The target is ribosomal silencing factor RsfS from Treponema.

Target sequence: MSANGAASAVAEALCDARAEDVCVFDVSARCGWADFAVVATVPGLLHGTHRLVCEQAARFGLREVHRKKRGLCEEQWRVLDFGSILVHLMSAQARAFYDLDRLWQDCLVAR

Starting nanobody, numbered sequentially along the chain: EVQLVESGGGLVQPGGSLRLSCAASGFTISDSWMSWVRQAPGKGLEWIGRIYDDGEIYYNPSLESLVTISRDNSKNTLYLQMNSLRAEDTATYYCARLVYNLGDPLDPYEVYWGQGTTVTVSS

Backbone model:
Amino acid sequence: MSANGAASAVAEALCDARAEDVCVFDVSARCGWADFAVVATVPGLLHGTHRLVCEQAARFGLREVHRKKRGLCEEQWRVLDFGSILVHLMSAQARAFYDLDRLWQDCLVAR
Amino acid sequence: EVQLVESGGGLVQPGGSLRLSCAASGFTISDSWMSWVRQAPGKGLEWIGRIYDDGEIYYNPSLESLVTISRDNSKNTLYLQMNSLRAEDTATYYCARLVYNLGDPLDPYEVYWGQGTTVTVSS
Repeated sequence: MSANGAASAVAEALCDARAEDVCVFDVSARCGWADFAVVATVPGLLHGTHRLVCEQAARFGLREVHRKKRGLCEEQWRVLDFGSILVHLMSAQARAFYDLDRLWQDCLVAR
Repeated sequence: EVQLVESGGGLVQPGGSLRLSCAASGFTISDSWMSWVRQAPGKGLEWIGRIYDDGEIYYNPSLESLVTISRDNSKNTLYLQMNSLRAEDTATYYCARLVYNLGDPLDPYEVYWGQGTTVTVSS
């Protein structure tokens, strides 16, 4: 099961669920254990989108091994760790403050 | 050891101007991404803008006409100039240092916060 296929499927599901600015980054050169990071801006509460991502990852045999709540307050940023892929769900404020897009600009996977 | 100390807050009349300072110690501000953030009473945090290590500056579009970020590397100090202040600009203002961990995409940043300085815009 390809990590690229799982990352793409999660990204597509996030777009269908109206997450904004969904990007996939190939972080494999920067990290010894993860291949892709998916970053999405989620309007509103993160809970439903969190469940959607877990459901999509499960179709590829991936299970969440660790979850971290990050950001300026508790509901602004969740990092969902599926091992080979990571999913960052962020509010618009968190996305602007942390600017993962610039941090990983050289890792962006073309869509 | 890393310290960020904001100053320059206080009471100001609507339409007035104020310059906030963030004095940094324990690191060189031109080697980090530095940001200003504010929190109005009872509200969430709002990002104001960021200066990158190369000096490029980005602002929250809703605030861009009201604020100017600058730094003085000889004083290791970050500044926020605010103009045409309104009652809605009443908040605690924080500077923040972002240190990125390129090898850890699960935990890509460590953030250092100042204690904040309070601005009250009132007649």

All structures and effects on binding described here are computed predictions, not measurements.

## Mutant 1: Y100W

In the binder's CDR3, Y100W is predicted to make no real difference to binding. Tryptophan rests against target L103 just as tyrosine does, so the larger ring finds no new partner. The starting design remains the parent sequence, the best design so far and the basis for the next mutant.

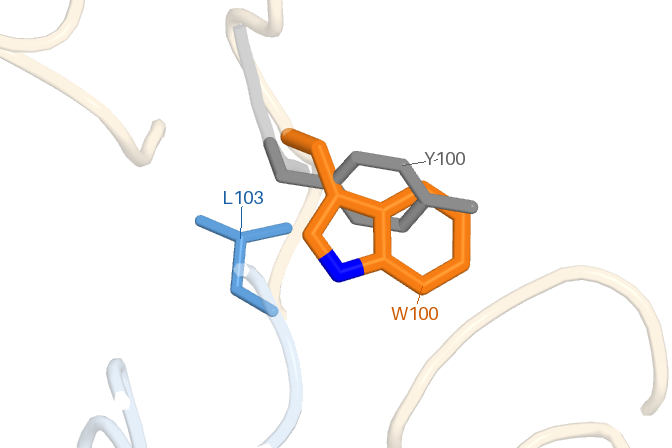
Y100W beside target L103, with the old side chain in gray, the new one in orange and the target in blue. Throughout, dashed lines are the polar contacts of just the one model drawn; only those that persist from model to model count as bonds in the text.

## Mutant 2: L102G

Following L102G in CDR3, predicted binding is essentially unaltered. Glycine gives up the leucine's contact with target L103, but binder P108 now reaches that residue, which may compensate. The parent sequence is kept.

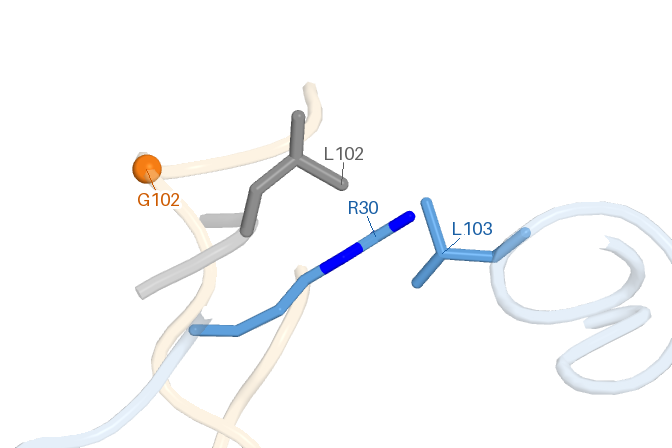
L102G with target R30 and L103.

## Mutant 3: W33L and P105W

Modelled engagement of the target by the W33L/P105W mutant stays about the same. In CDR1, leucine loses the tryptophan's contacts with target R102 and L103. In CDR3, W105 trades target L86 for R30 while retaining V27, C31, W104 and the backbone hydrogen bond to H88. The pair is tolerated but not carried forward.

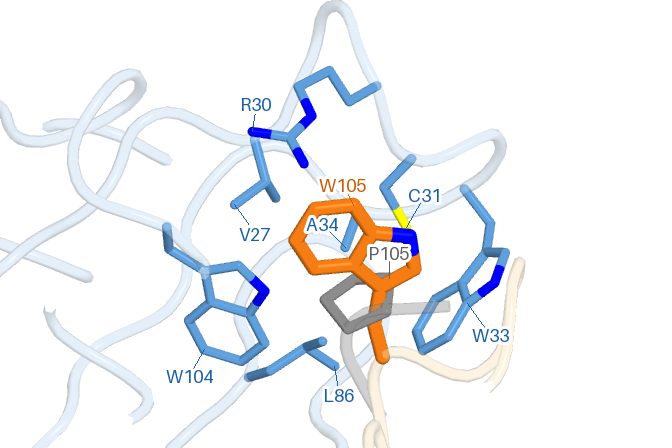
P105W among target V27, R30, C31, L86 and W104.

## Mutant 4: A96Q and L106Y

With A96Q and L106Y in CDR3, the binder is expected to bind much as before. Tyrosine keeps the leucine's contacts with target W33, V79 and D81 and adds L86. Glutamine, however, only grazes target F97, against which alanine sits closely, and binder L98 also loses F97. A gain and a loss may be cancelling, and neither replacement is kept.

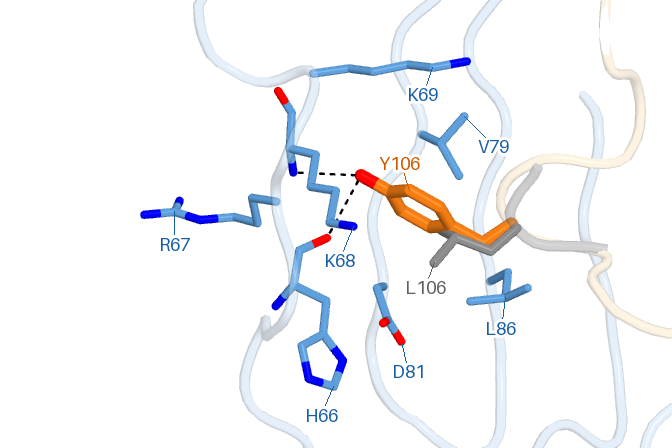
L106Y near target R67, V79, D81 and L86.

## Mutant 5: Y52D and P105S

Following Y52D and P105S, predicted binding is greatly reduced. In the parent sequence, Y52 of CDR2 hydrogen-bonds to target D99 and lies against R102, while P105 fits among target V27, C31, L86 and W104. Aspartate could repel D99, and serine offers that nonpolar patch little. The mutant cannot be placed reliably, so both explanations are tentative. The pair is dropped.

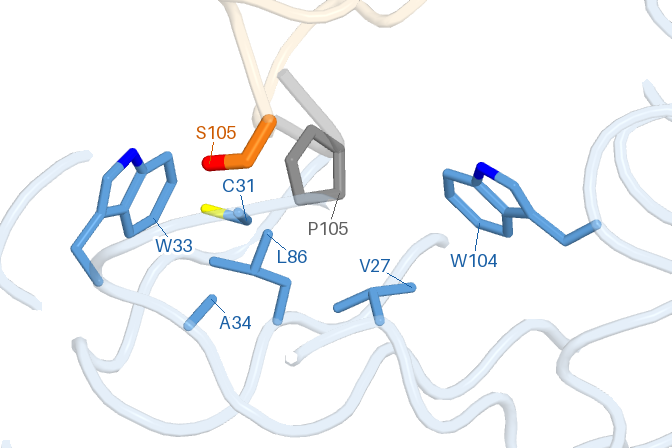
P105S laid onto the parent's pose, with target V27, C31, L86 and W104.

## Mutant 6: L98F and G103M

Computed engagement by the L98F/G103M mutant persists largely unchanged. Phenylalanine meets the same target aromatics as leucine, F97 and Y98. Further along CDR3, methionine leans on target R30, where glycine only brushes R30 and C31. Binder A96 and V111 both lose target F97, perhaps offsetting the added side-chain surface. The parent sequence stands.

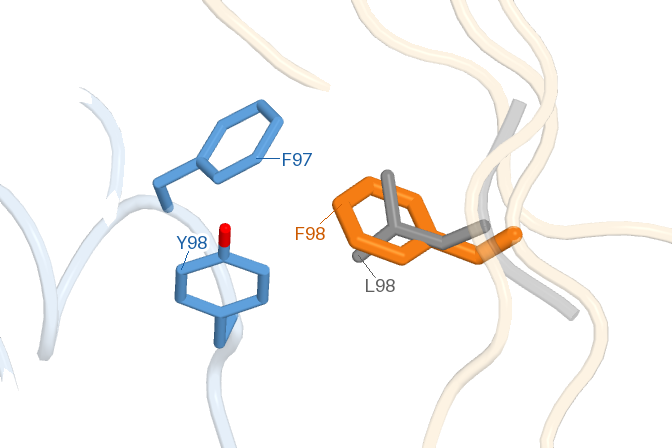
L98F beside target F97 and Y98.

## Mutant 7: Y52R and L106I

Y52R and L106I together are predicted to make the nanobody bind worse. Arginine would put a positive charge where tyrosine lies against target R102, and isoleucine might fit target W33, V79 and D81 less well than leucine. The mutant's position on the target is uncertain, so its contacts cannot settle the cause. Neither replacement is retained.

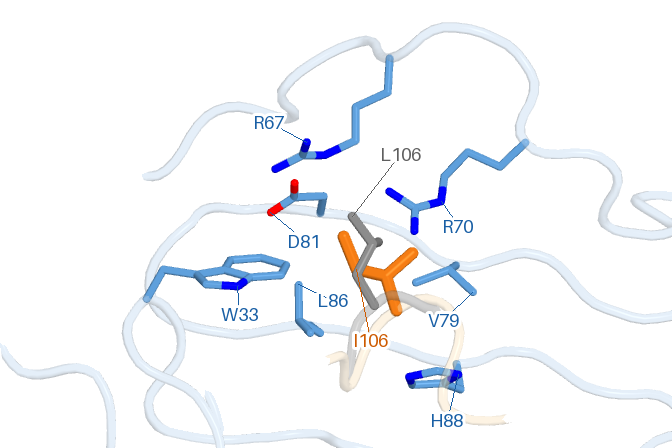
L106I with target W33, V79, D81 and L86.

## Mutant 8: Y109W

After Y109W in CDR3, modelled binding is about the same. Tryptophan preserves the hydrogen bond to the target's Y98 backbone and the packing against Y98 and L103, but loses the tyrosine's contacts with D99 and L100. Those appear dispensable, although small gains elsewhere may make up for them. The parent sequence is unchanged.

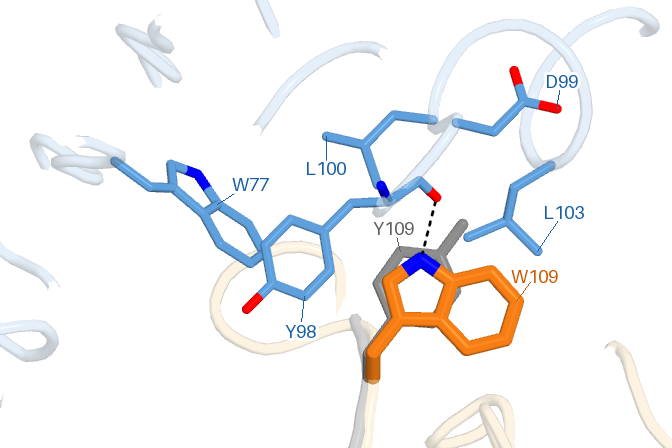
Y109W with target Y98, D99, L100 and L103.

## Mutant 9: L102Y and L106Y

Predicted engagement by the L102Y/L106Y mutant intensifies. Binder residue 102 switches from target L103 to R30, and residue 106 adds target R67 and L86 to its contacts with W33, V79 and D81. Aromatic rings pack well along arginine side chains, which may help at both sites. L106Y brings no gain alongside A96Q, so the credit stays with the pair. This mutant becomes the parent sequence.

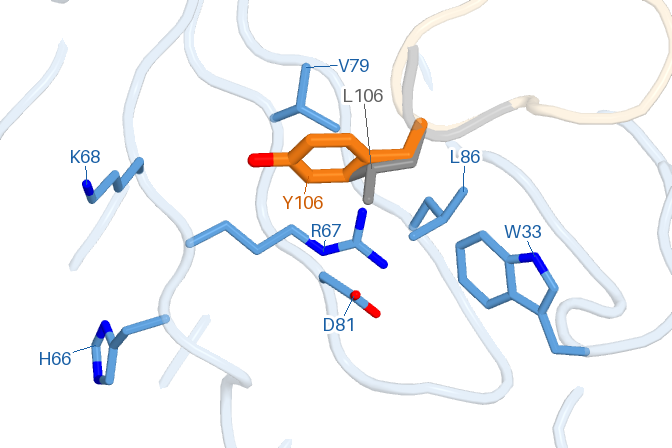
L106Y among target W33, R67, V79, D81 and L86.

## Mutant 10: Y100W and Y109V

Y100W with Y109V is predicted to make the nanobody bind better. W100 keeps target L103 but lacks the hydrogen bond to R30 that Y100 makes in the current parent. V109 touches only target Y98, giving up L100, L103 and a hydrogen bond to the Y98 backbone. Meanwhile, binder Y102 gains target L103 and binder V111 gains target Y98.

Since Y100W alone is neutral in the starting design, the smaller valine may let the loop repack, though its effect is not isolated. Both replacements enter the parent sequence.

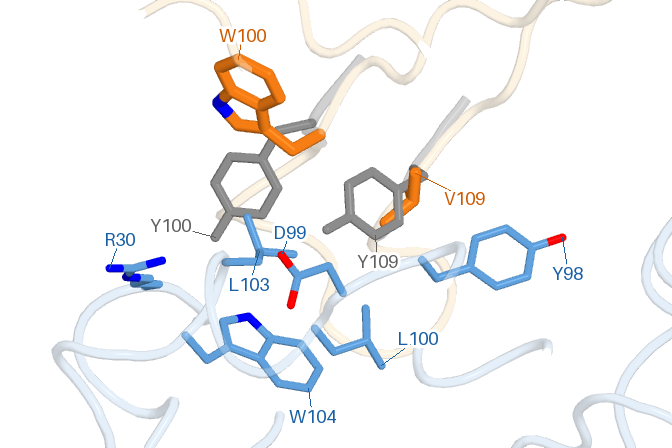
Y109V and Y100W with target R30, Y98, L100 and L103.

## Mutant 11: Y102G and Y106H

Following Y102G and Y106H, computed binding falls sharply. Glycine loses target L103 and scarcely reaches R30. Histidine keeps target D81 and L86 and adds K68, but loses W33, R67, V79 and the parent's backbone hydrogen bond to R70. Thinner packing at either site could explain the fall, and both tyrosines stay.

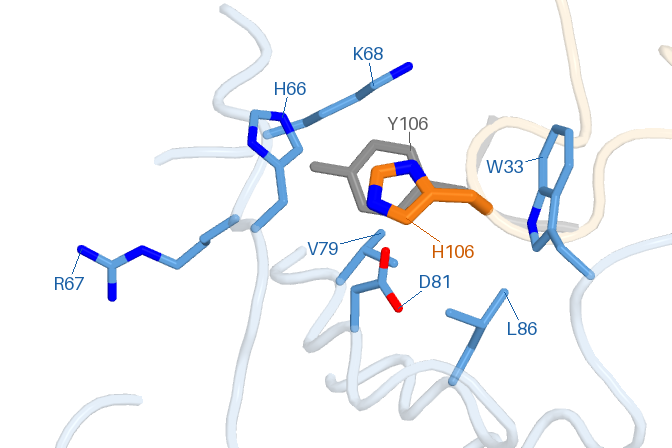
Y106H with target W33, R67, K68, V79, D81 and L86.

## Mutant 12: A96V and Y102F

Modelled engagement by the A96V/Y102F mutant wanes steeply. Valine touches target F97 as alanine does, but binder S35 loses that contact, which suggests crowding. Phenylalanine retains target L103 but not R30, and the backbone hydrogen bond from binder Y106 to target R70 disappears. These modest shifts do not fully explain so large a loss. The parent sequence is kept.

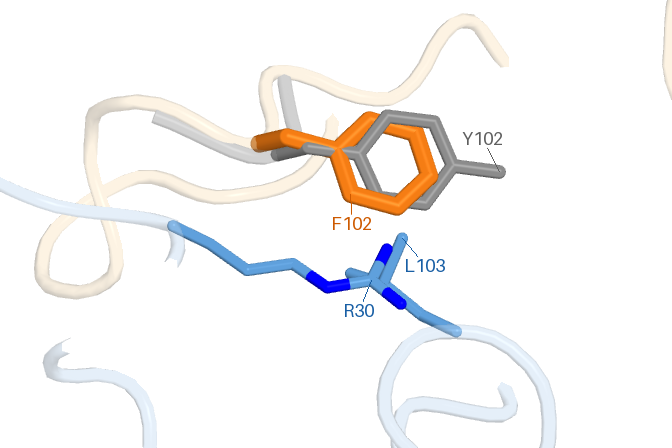
Y102F with target R30 and L103.

## Mutant 13: Y106D

Y106D alone is expected to make the nanobody bind worse. Aspartate forms a salt bridge with target K68 and still touches W33 and L86, but it loses R67, V79 and the backbone bond to R70, and sits near the negatively charged D81. Lost packing and repulsion probably outweigh the salt bridge. Y106 is retained.

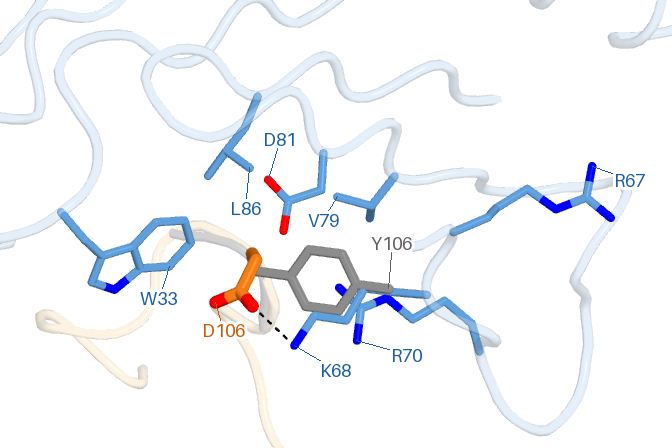
Y106D near target W33, R67, K68, V79 and D81.

## Mutant 14: W33F

Following W33F in the binder's CDR1, predicted binding is enhanced. Tryptophan lies against target R102 and L103, whereas phenylalanine has no consistent partner. Binder R50 also loses its hydrogen bond to the target's F97 backbone, and binder Y102 loses target R30. These losses do not explain the improvement. W33F joins the parent sequence.

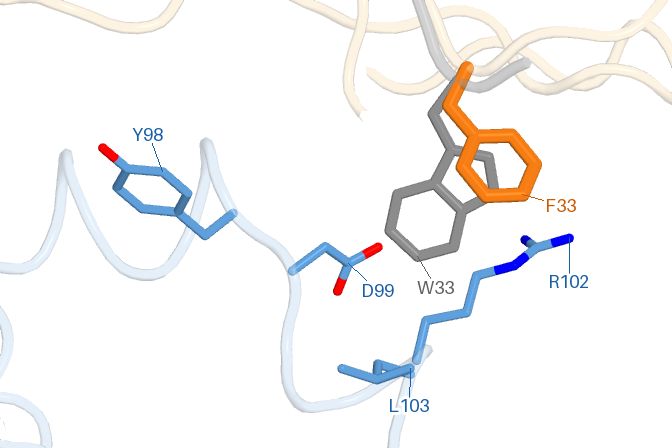
Binder W33F with target Y98, D99, R102 and L103.

## Mutant 15: Y106T and V111F

Computed engagement by the Y106T/V111F mutant weakens greatly. Threonine hydrogen-bonds to target K68 and, through its backbone, to R70, but loses the tyrosine's packing against W33, R67 and V79. F111 meets target F97 and Y98 as valine does, while binder A96 loses F97. Both the missing ring and crowding around F97 may contribute. Neither replacement is kept.

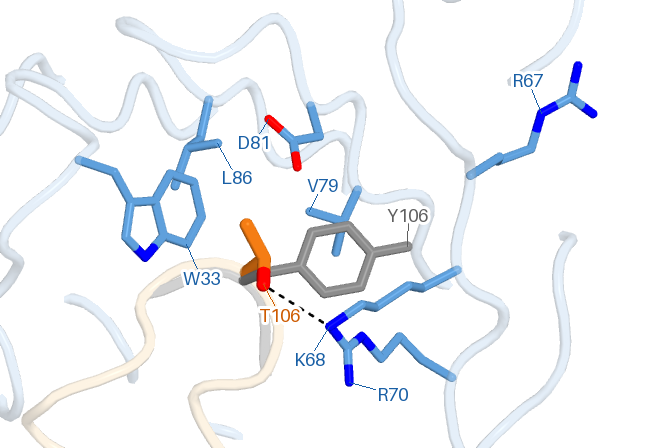
Y106T with target W33, R67, K68, R70, V79 and D81.

## Mutant 16: P105G and Y106H

P105G and Y106H are predicted to make the nanobody bind far worse. Glycine keeps the backbone hydrogen bond to target H88 but loses the proline's packing against V27, C31, L86 and W104, and may loosen the loop. H106 makes hydrogen bonds to target D81 and R70 but loses W33, R67, V79 and L86. The new polar contacts seem a poor exchange for so much packing, and the parent sequence stands.

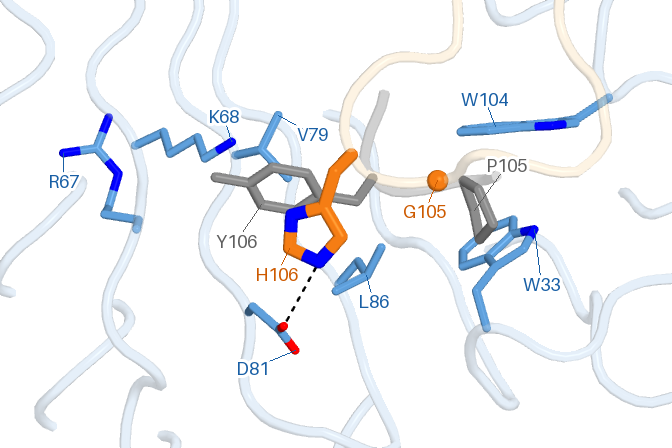
Y106H and P105G with target W33, R67, V79, D81, L86 and W104.

## Final design

The best design carries W33F, Y100W, L102Y, L106Y and Y109V. It is predicted to bind far better than the starting nanobody, and its interface is modelled with confidence.

Final sequence: EVQLVESGGGLVQPGGSLRLSCAASGFTISDSFMSWVRQAPGKGLEWIGRIYDDGEIYYNPSLESLVTISRDNSKNTLYLQMNSLRAEDTATYYCARLVWNYGDPYDPVEVYWGQGTTVTVSS

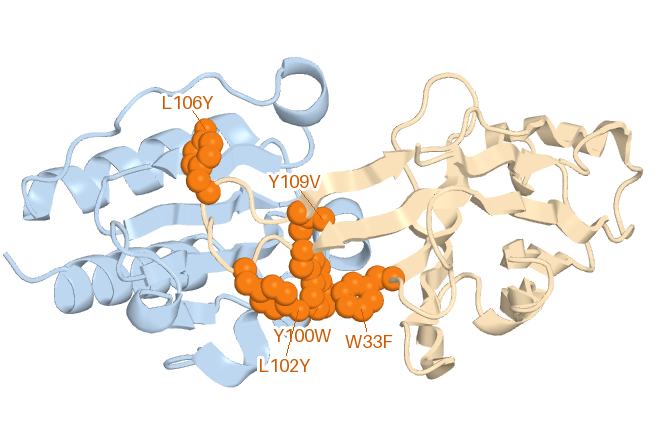
The final complex, with the target in pale blue, the binder in pale orange and side chains that differ from the start as orange spheres.

## What the predictions favor

The predictions favor a CDR3 that covers the target's nonpolar surface. Binder P105 sits against target V27, C31, L86 and W104, and binder P108 against target W77, H88, L100 and W104. Between them, tyrosine is the preferred residue at 106, spanning target W33, R67, V79, D81 and L86. The best combination also sets binder W100 and Y102 against target L103, with a compact valine at 109 against target Y98. At binder position 33, phenylalanine is favored over tryptophan despite making no lasting contact.

Target F97 is surrounded by binder S35, V37, W47, A96, L98, V111 and W113, and no mutant that enlarges 96, 98 or 111 improves predicted binding. CDR2 supplies the charge pairing: binder R50 and Y52 engage target D99, while the acidic D54 and E56 pair with target R102. The charged positions are untested by replacement.

The predictions argue against aspartate at 106. Histidine, threonine or isoleucine there, glycine or serine at 105, a charge at 52, and removal of the tyrosine at 102 also accompany losses, though only in double mutants. Above all, they disfavor trading broad packing at 105 and 106 for an extra hydrogen bond or salt bridge.